# Redesigning a Minibinder for Prefoldin Subunit 6, One Mutation at a Time

The target is prefoldin subunit 6 isoform X1 from *Folsomia candida*, part of a chaperone complex that passes unfolded proteins on to a chaperonin. The binder is a 74-residue minibinder.

Target sequence: MQSAKEIEAMQNKFHAELEKFKIAQKKSEKLVRLNSQLETQLHENEMVKEELGFCKEDARVFKLVGDVLVPQSLTEARSNVVRRIEYIQNESKRNTELINTNKTELVGLRDSVTALEQELQKTQQASKVQ

Starting binder sequence: DDDDDDEELLSSPFSLMIQQPSEDDDDMIFTVVQFYGGRVILVRATIKPISEEEALRQMLALFREKARELLEAQ

The structures and the outcomes described here were all computed by models; none was measured in an experiment.

The site on the target combined three surfaces. One was a helical face that included E44, N45, V48, E51 and L52, with R84 on a second helix nearby. Another was an exposed strand running from R60 to L64. The third was a loop containing C55, K56, D58 and A59.

The binder met the target's strand with a strand of its own, residues 14 to 21. Binder S15, M17 and Q19 formed backbone hydrogen bonds with target L64, F62 and R60, while binder I18 reached L52, C55 and V61. The binder's second and third strands faced the target's helix, where binder R39 and R44 formed salt bridges with the acidic E44 and E51. From the binder's second helix, E52 paired with target R60, and L56 touched L64 and L69.

Each trial below changed the current lead, meaning the best design so far. A mutant replaced the lead only if it was predicted to do better.

## Trial 1: I18W

I18W was worth a look, because it was predicted to impair binding to the target severely, so the starting design remained the current lead. I18 lies in the binder's first strand, where its side chain touched target L52, C55 and V61, a mostly greasy group. Tryptophan is also hydrophobic, but much larger. The model gave no trustworthy placement for W18, so its new contacts can't be described. The likeliest reason is size: a pocket that suited isoleucine may not have had room for an indole ring.

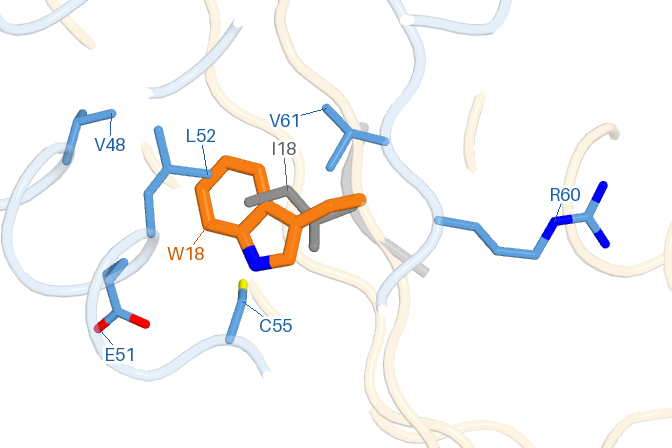
Close-up of I18W, with the old side chain in gray, the new one in orange and target residues including L52, C55 and V61 in blue. Only one of the repeated predictions is pictured each time, with dashes for its possible hydrogen bonds; only those that persist from model to model count as bonds in the text.

## Trial 2: V40N/L42K

Tagged V40N/L42K, the binder was now expected to bind the target less readily, and the lead was kept. Both residues sit on the third strand, facing the target's helix. N40 kept the backbone hydrogen bond to target E44 and still touched that residue. L42 had rested against E51, whereas K42 made only slight contact with M47 and E51. Elsewhere, binder I18 lost its contact with V61. Swapping two hydrophobic side chains for polar ones probably weakened the packing here, even with acidic E51 close to the new lysine. The pair was tested together, so neither mutation can be blamed alone.

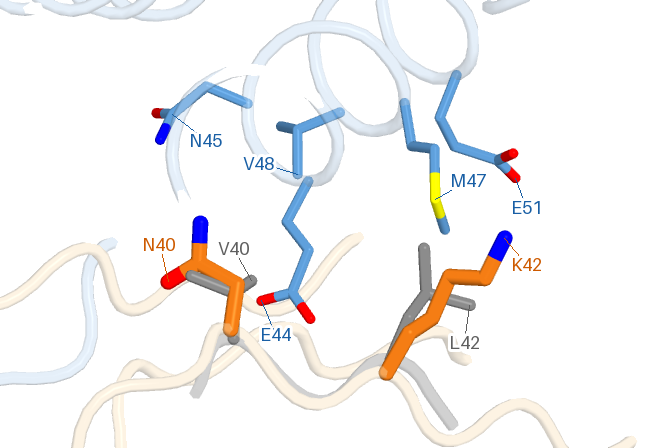
Close-up of V40N/L42K, showing target residues E44, N45, M47, V48 and E51.

## Trial 3: T31N

The binder bearing T31N was predicted to stick to the target far worse than the current lead, which therefore stood. T31 is on the second strand, and in the starting model it lay against target E51. Asparagine is polar too, and slightly larger, but the model offered no reliable position for it. The exchange looks mild on paper, since both side chains can form hydrogen bonds. The contacts therefore don't explain the size of the loss. They show only that polarity alone was not enough at this position.

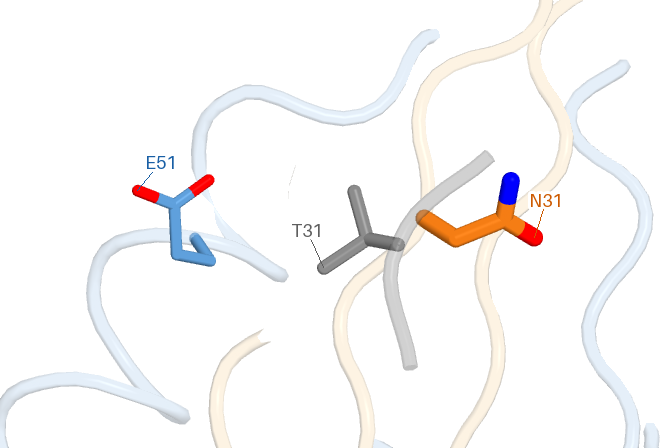
Close-up of T31N beside target residue E51.

## Trial 4: Q19D

What happened to binding with Q19D was that it went down sharply, by prediction, and the lead did not change. Q19 sits on the first strand, where its backbone formed hydrogen bonds with the backbone of target R60. Aspartate brought a negative charge close to a positively charged arginine, which might sound favorable. Yet the model could not place D19 with any confidence, so there is no evidence that the two charges ever paired. The contacts leave the drop unexplained.

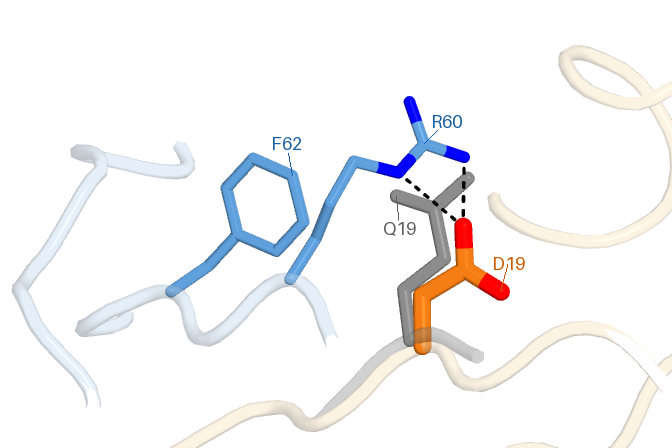
Close-up of Q19D, with target residues R60 and F62 drawn.

## Trial 5: Q19Y

With Q19Y made, binding of this binder to the target would probably have been compromised, though the predicted loss was smaller than for Q19D. The lead stayed as it was. The position was the same, with the same backbone pairing to target R60 at stake, but the new side chain was large and aromatic instead of small and charged. Again the model gave no dependable placement. Two very different replacements for glutamine had now failed in prediction, and no single property such as charge or size accounts for both.

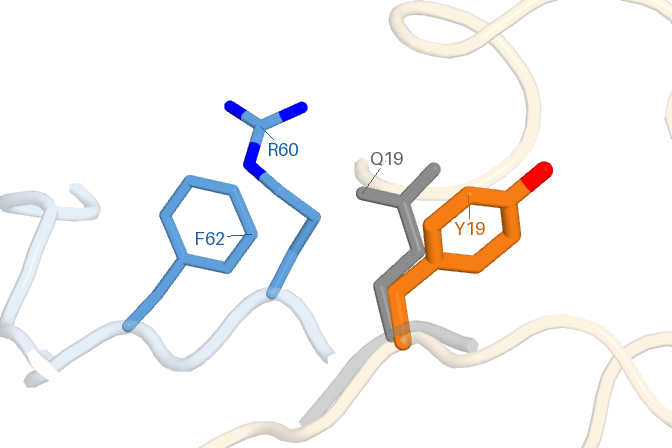
Close-up of Q19Y, with target residues R60 and F62 drawn.

## Trial 6: G38A

G38A was worth a look, because it was predicted to impair binding to the target, and the lead was retained. G38 sits in the loop before the third strand, where it had only grazed target Q41. A38 touched Q41 more fully and gained a backbone hydrogen bond to N45. Nearby, binder G37 gained one to R84, and V40 reached N45 and V48. In exchange, binder E52 lost its contact with F62. On a simple tally the mutant gained more than it lost, so the contacts don't explain the result. A longer list of contacts is no guarantee of a better prediction.

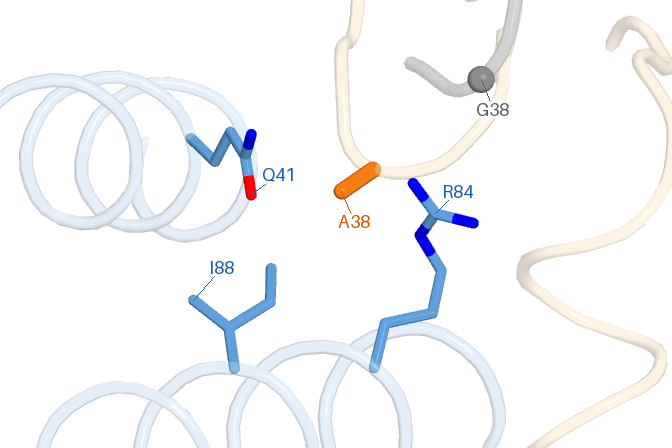
Close-up of G38A, with the old binder laid onto the new pose and target residues Q41, R84 and I88 drawn.

## Trial 7: E52K

Tagged E52K, the binder was now predicted to bind the target less readily, so the lead held its place. E52 is on the second helix, where it formed a salt bridge with target R60 and touched F62. Lysine reversed the charge, leaving two positive groups near each other. Binder L56, further along the same helix, also lost its contact with L64, while G38 gained a backbone hydrogen bond to Q41. The likely reason is electrostatic: an attraction was replaced by a repulsion.

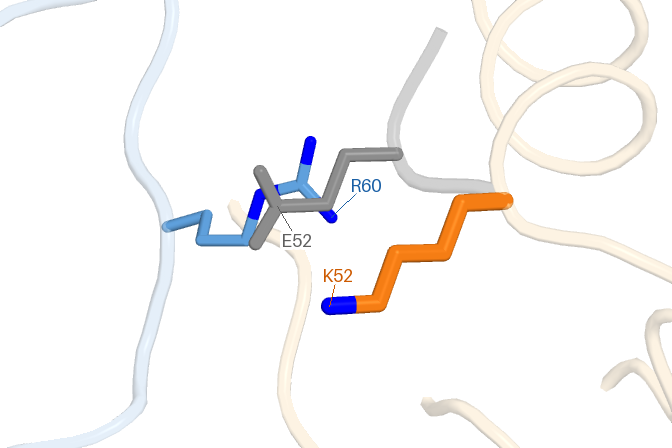
Close-up of E52K, with the old binder laid onto the new pose and target residue R60 drawn.

## Trial 8: L9M/I18L

The binder bearing L9M/I18L was predicted to stick to the target far worse than the current lead, and neither mutation was kept. L9 lies in the first helix and had no steady contact with the target. I18 was the strand residue set against L52, C55 and V61. Both replacements were hydrophobic and close in size to the originals, yet the model could place neither reliably. I18L altered the shape of a side chain at a contact point, which may have mattered, but the pairing prevents a firm assignment.

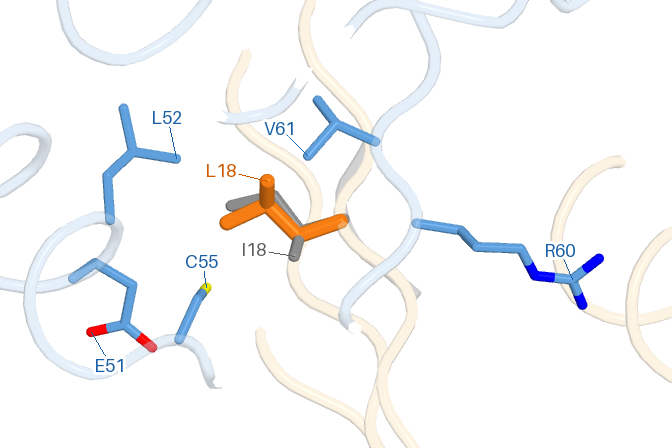
Close-up of I18L from the L9M/I18L pair, with target residues E51, L52, C55, R60 and V61 drawn.

## Trial 9: Q20M

What happened to binding with Q20M was that it went down by a wide margin, again by prediction, and the lead was unchanged. Q20 is near the end of the first strand, where it rested against target A59 in the loop. Methionine is similar in length but lacks glutamine's polar amide. The model found no trustworthy position for M20. Losing that polar group beside an exposed loop may have hurt, though without a reliable model this is only a tentative reading.

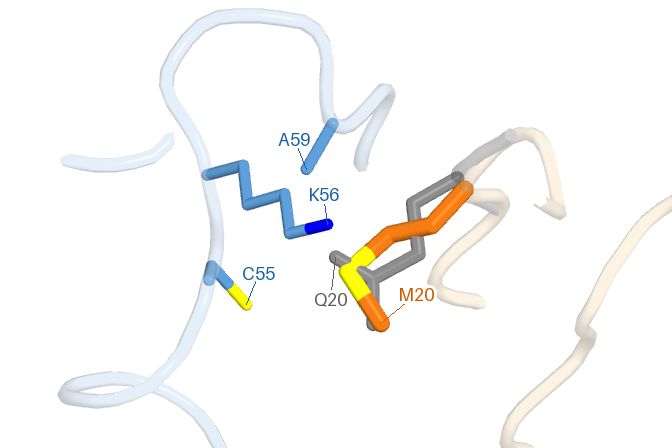
Close-up of Q20M, with target residues C55, K56 and A59 drawn.

## Trial 10: L9V

With L9V made, binding of this binder to the target would probably have been improved, and the mutation was carried forward into a new lead. Position 9, in the first helix, had no steady contact with the target either before or after the change. Valine is simply a smaller hydrophobic residue than leucine. Because the mutation was made alone, the predicted gain belongs to it, but the contacts don't show where the gain came from. Any effect was presumably indirect, perhaps through the binder's own packing.

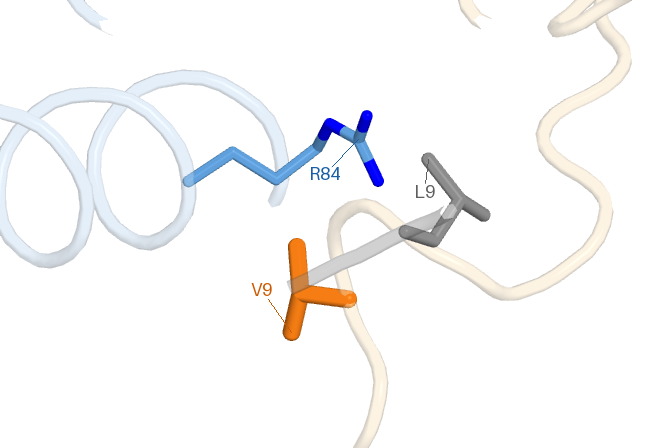
Close-up of L9V, with the old binder laid onto the new pose and target residue R84 drawn.

## Trial 11: S15A/Q19V

S15A/Q19V, made on the L9V lead, was worth a look, because it was predicted to impair binding to the target badly. The lead was kept. Both positions are on the first strand, and both kept their backbone hydrogen bonds, A15 with target L64 and V19 with R60. V19 even gained contact with F62. However, the whole binder shifted. Contacts were lost between binder Q20 and C55, E52 and F62, and L56 and L64, while D6 gained Y87. The shift probably cost more than the new valine contact gave, but the two mutations can't be separated.

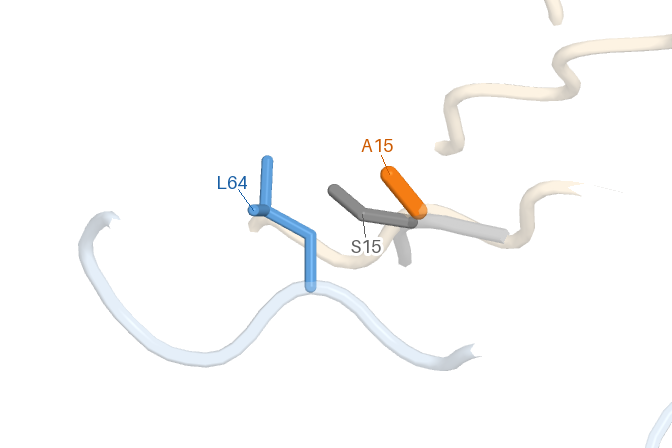
Close-up of S15A from the S15A/Q19V pair, with target residue L64 drawn.

## Trial 12: D3I/S15A

Tagged D3I/S15A, the binder was now predicted to bind the target much less readily, and L9V remained the only mutation carried forward. D3 sits in the loose, acidic start of the binder and had no steady contact with the target; neither did I3. A15 kept both the backbone pairing with target L64 and the contact with it. The contacts therefore give no explanation. The mutations removed a negative charge and a hydroxyl group, but which of these mattered, if either did, remains open.

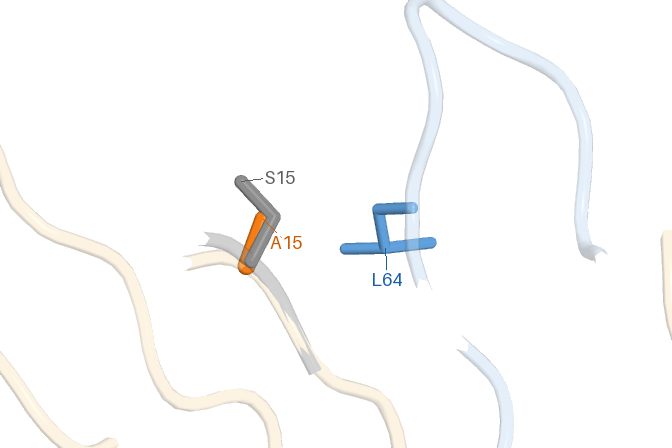
Close-up of S15A from the D3I/S15A pair, with target residue L64 drawn.

## Trial 13: Q19V/P21K

The binder bearing Q19V/P21K was predicted to stick to the target worse than the current lead, which stayed in place. V19 kept its backbone hydrogen bonds with target R60 and gained contact with F62. P21, at the end of the first strand, had rested against D58; K21 came only loosely near K56. The hydrogen bond between binder T31 and E51 was also lost, despite gains by D6, L10 and Q20. Placing lysine near another lysine may have been unfavorable, since like charges repel. The pair alone can't show how much each mutation contributed.

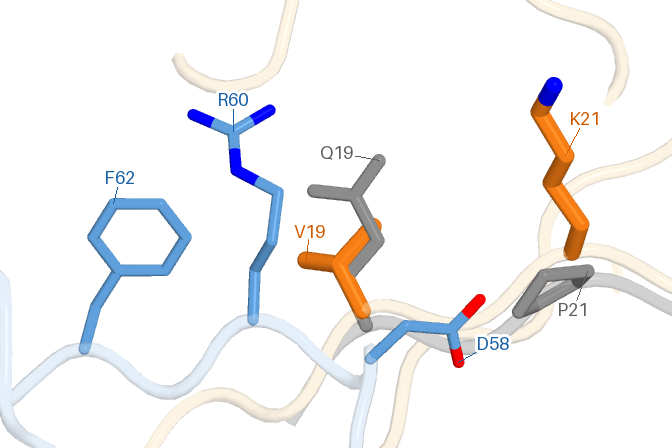
Close-up of Q19V/P21K, with target residues D58, R60 and F62 drawn.

## Trial 14: P21K

What happened to binding with P21K was that it went down heavily in the prediction, leaving the lead untouched. This was the same proline replacement without its partner, so the predicted loss could be assigned to it. P21 had rested against target D58, an acidic residue that might have been expected to welcome a lysine. No reliable placement emerged for K21, however, so no such pairing can be claimed. Losing the rigid, nonpolar proline is one plausible cause, but an uncertain one.

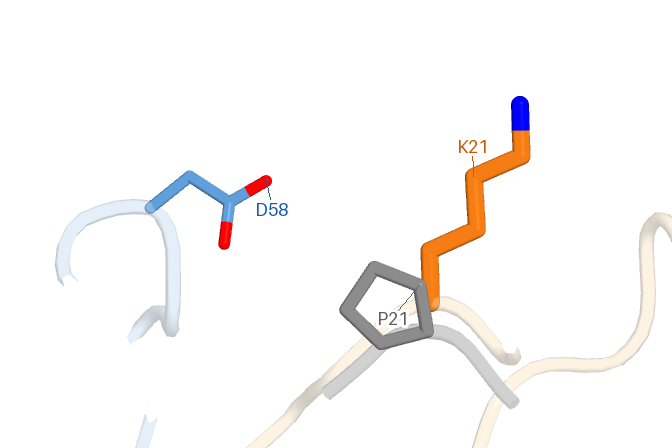
Close-up of P21K beside target residue D58.

## Trial 15: L16Y

With L16Y made, binding of this binder to the target would probably have been compromised, and the lead was retained. L16, on the first strand, had made only loose contact with target L52, V61, F62, K63 and Q72. Y16 did more locally: it touched K63, Q72 and A77 and formed a hydrogen bond to N80. But the binder shifted, costing F14 its contact with R84 and M17 its contacts with F62 and L69. The bulkier side chain probably bought its own contacts at its neighbors' expense.

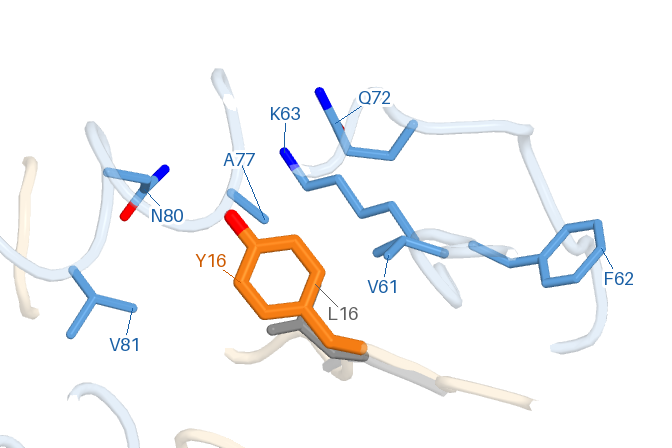
Close-up of L16Y, with target residues including K63, Q72, A77 and N80 drawn.

## Trial 16: T31M

T31M was worth a look, because it was predicted to impair binding to the target severely; the lead was kept. In the current lead, T31 both touched target E51 and formed a hydrogen bond to it. M31 still touched E51, but the hydrogen bond was gone, as expected for a side chain without a hydroxyl group. The binder also shifted, and Q20, P21 and E52 lost contacts with C55, D58 and F62. The missing hydrogen bond may be part of the reason, but not all of it, because polar asparagine had also done poorly here.

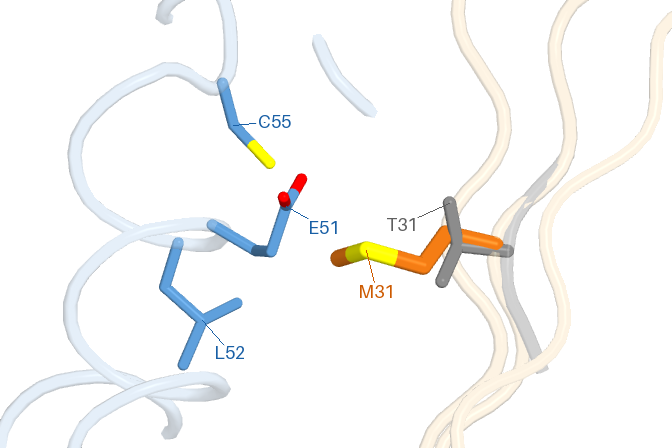
Close-up of T31M, with target residues E51, L52 and C55 drawn.

## Trial 17: F14M/F35N

Tagged F14M/F35N, the binder was now predicted to bind the target more readily, and both mutations joined L9V in the new lead. F14 opens the first strand and, in the previous lead, had touched target R84. M14 reached V48, V81 and R84. Position 35, on the second strand, had no steady contact before or after, although neighboring Q34 gained contact with L64. Methionine's flexible, nonpolar chain may have suited the gap between the target's helices better than a rigid ring. F35N was never tested alone, so its share is unknown.

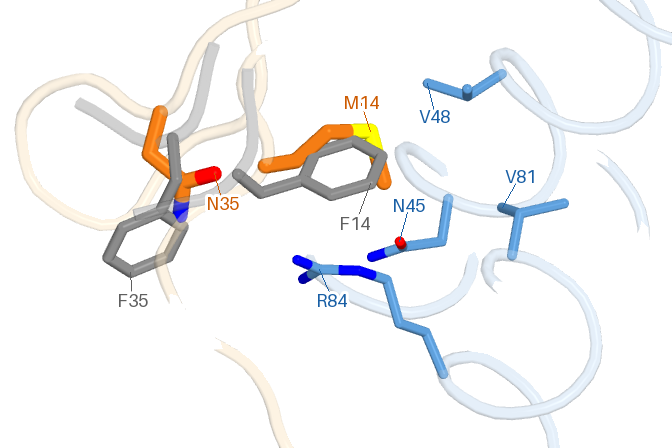
Close-up of F14M/F35N, with target residues N45, V48, V81 and R84 drawn.

## Trial 18: E7A

The binder bearing E7A was predicted to stick to the target about as well as the current lead, so the mutation was not carried forward. E7 sits in the first helix and had no steady contact with the target, and A7 had none either. The change removed a negative charge and most of the side chain. With nothing gained or lost at the interface, a neutral prediction is easy to accept, although other mutations away from the target had not been neutral.

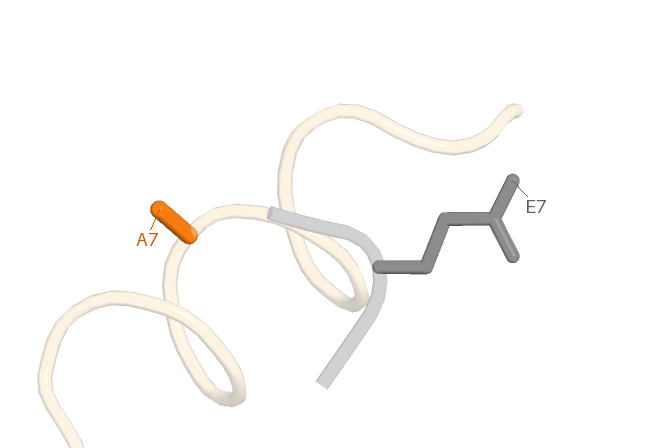
Close-up of E7A, with the old binder laid onto the new pose and no target residue close enough to be drawn.

## Trial 19: V40L

What happened to binding with V40L was that it went up in the prediction, and the mutation was added to the lead. V40, on the third strand, had offered target E44 a backbone hydrogen bond but little side-chain contact. L40 kept that hydrogen bond and also touched E44, N45 and V48. Binder L10 lost contact with Y87, and M17 with F62, so the gain was not free. The larger hydrophobic side chain probably covered more of the target's helix, and here a single mutation earns the credit.

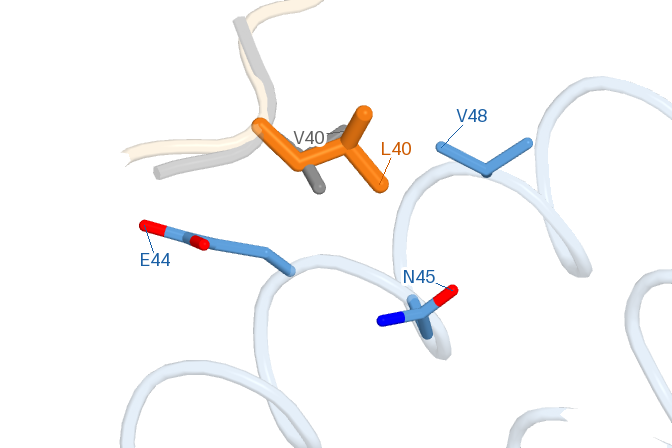
Close-up of V40L, with target residues E44, N45 and V48 drawn.

## The design that came out ahead

The best design overall carried L9V, F14M, F35N and V40L, and it was predicted to bind far better than the starting design.

Final binder sequence: DDDDDDEEVLSSPMSLMIQQPSEDDDDMIFTVVQNYGGRLILVRATIKPISEEEALRQMLALFREKARELLEAQ

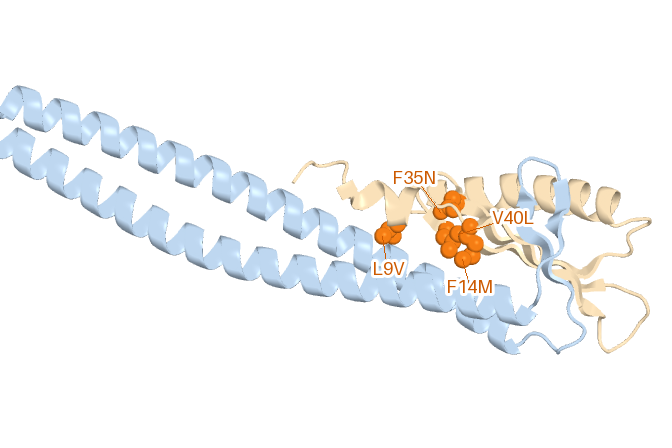
The whole final complex, with the target in pale blue, the binder in pale orange and the side chains that differ from the start shown as orange spheres.

## What this target wants from a binder

The predictions favor a binder whose first strand pairs with the target's strand through S15, M17 and Q19. Backbone pairing was not sufficient, though: mutants that kept it at positions 15 and 19 still fared worse. Every replacement tried at Q19 came with a predicted loss, so glutamine is the safer choice, even if the reason is unclear. At position 18, isoleucine suits the patch formed by L52, C55 and V61. Tryptophan did badly there, and leucine did so only alongside another mutation.

Toward the target's helices, the predictions favor medium-sized hydrophobic side chains: leucine at 40, and probably methionine at 14, with the doubt that F35N came along with it. Leucine at 42 is worth keeping, though its replacement was tested only in a pair. Threonine at 31 should stay beside E51, as both a polar and a greasy substitute lost heavily.

Charge should complement the target. Acidic E52 faces R60, and reversing it was predicted to hurt. Binder R39 and R44 face E44 and E51, an arrangement that makes chemical sense but was never challenged by mutation. Lysine at 21 is best avoided, as is methionine at 20.

Finally, residues away from the interface deserve testing too. L9V was predicted to help without touching the target, while E7A changed almost nothing. Contacts are a useful guide to this site, but an incomplete one.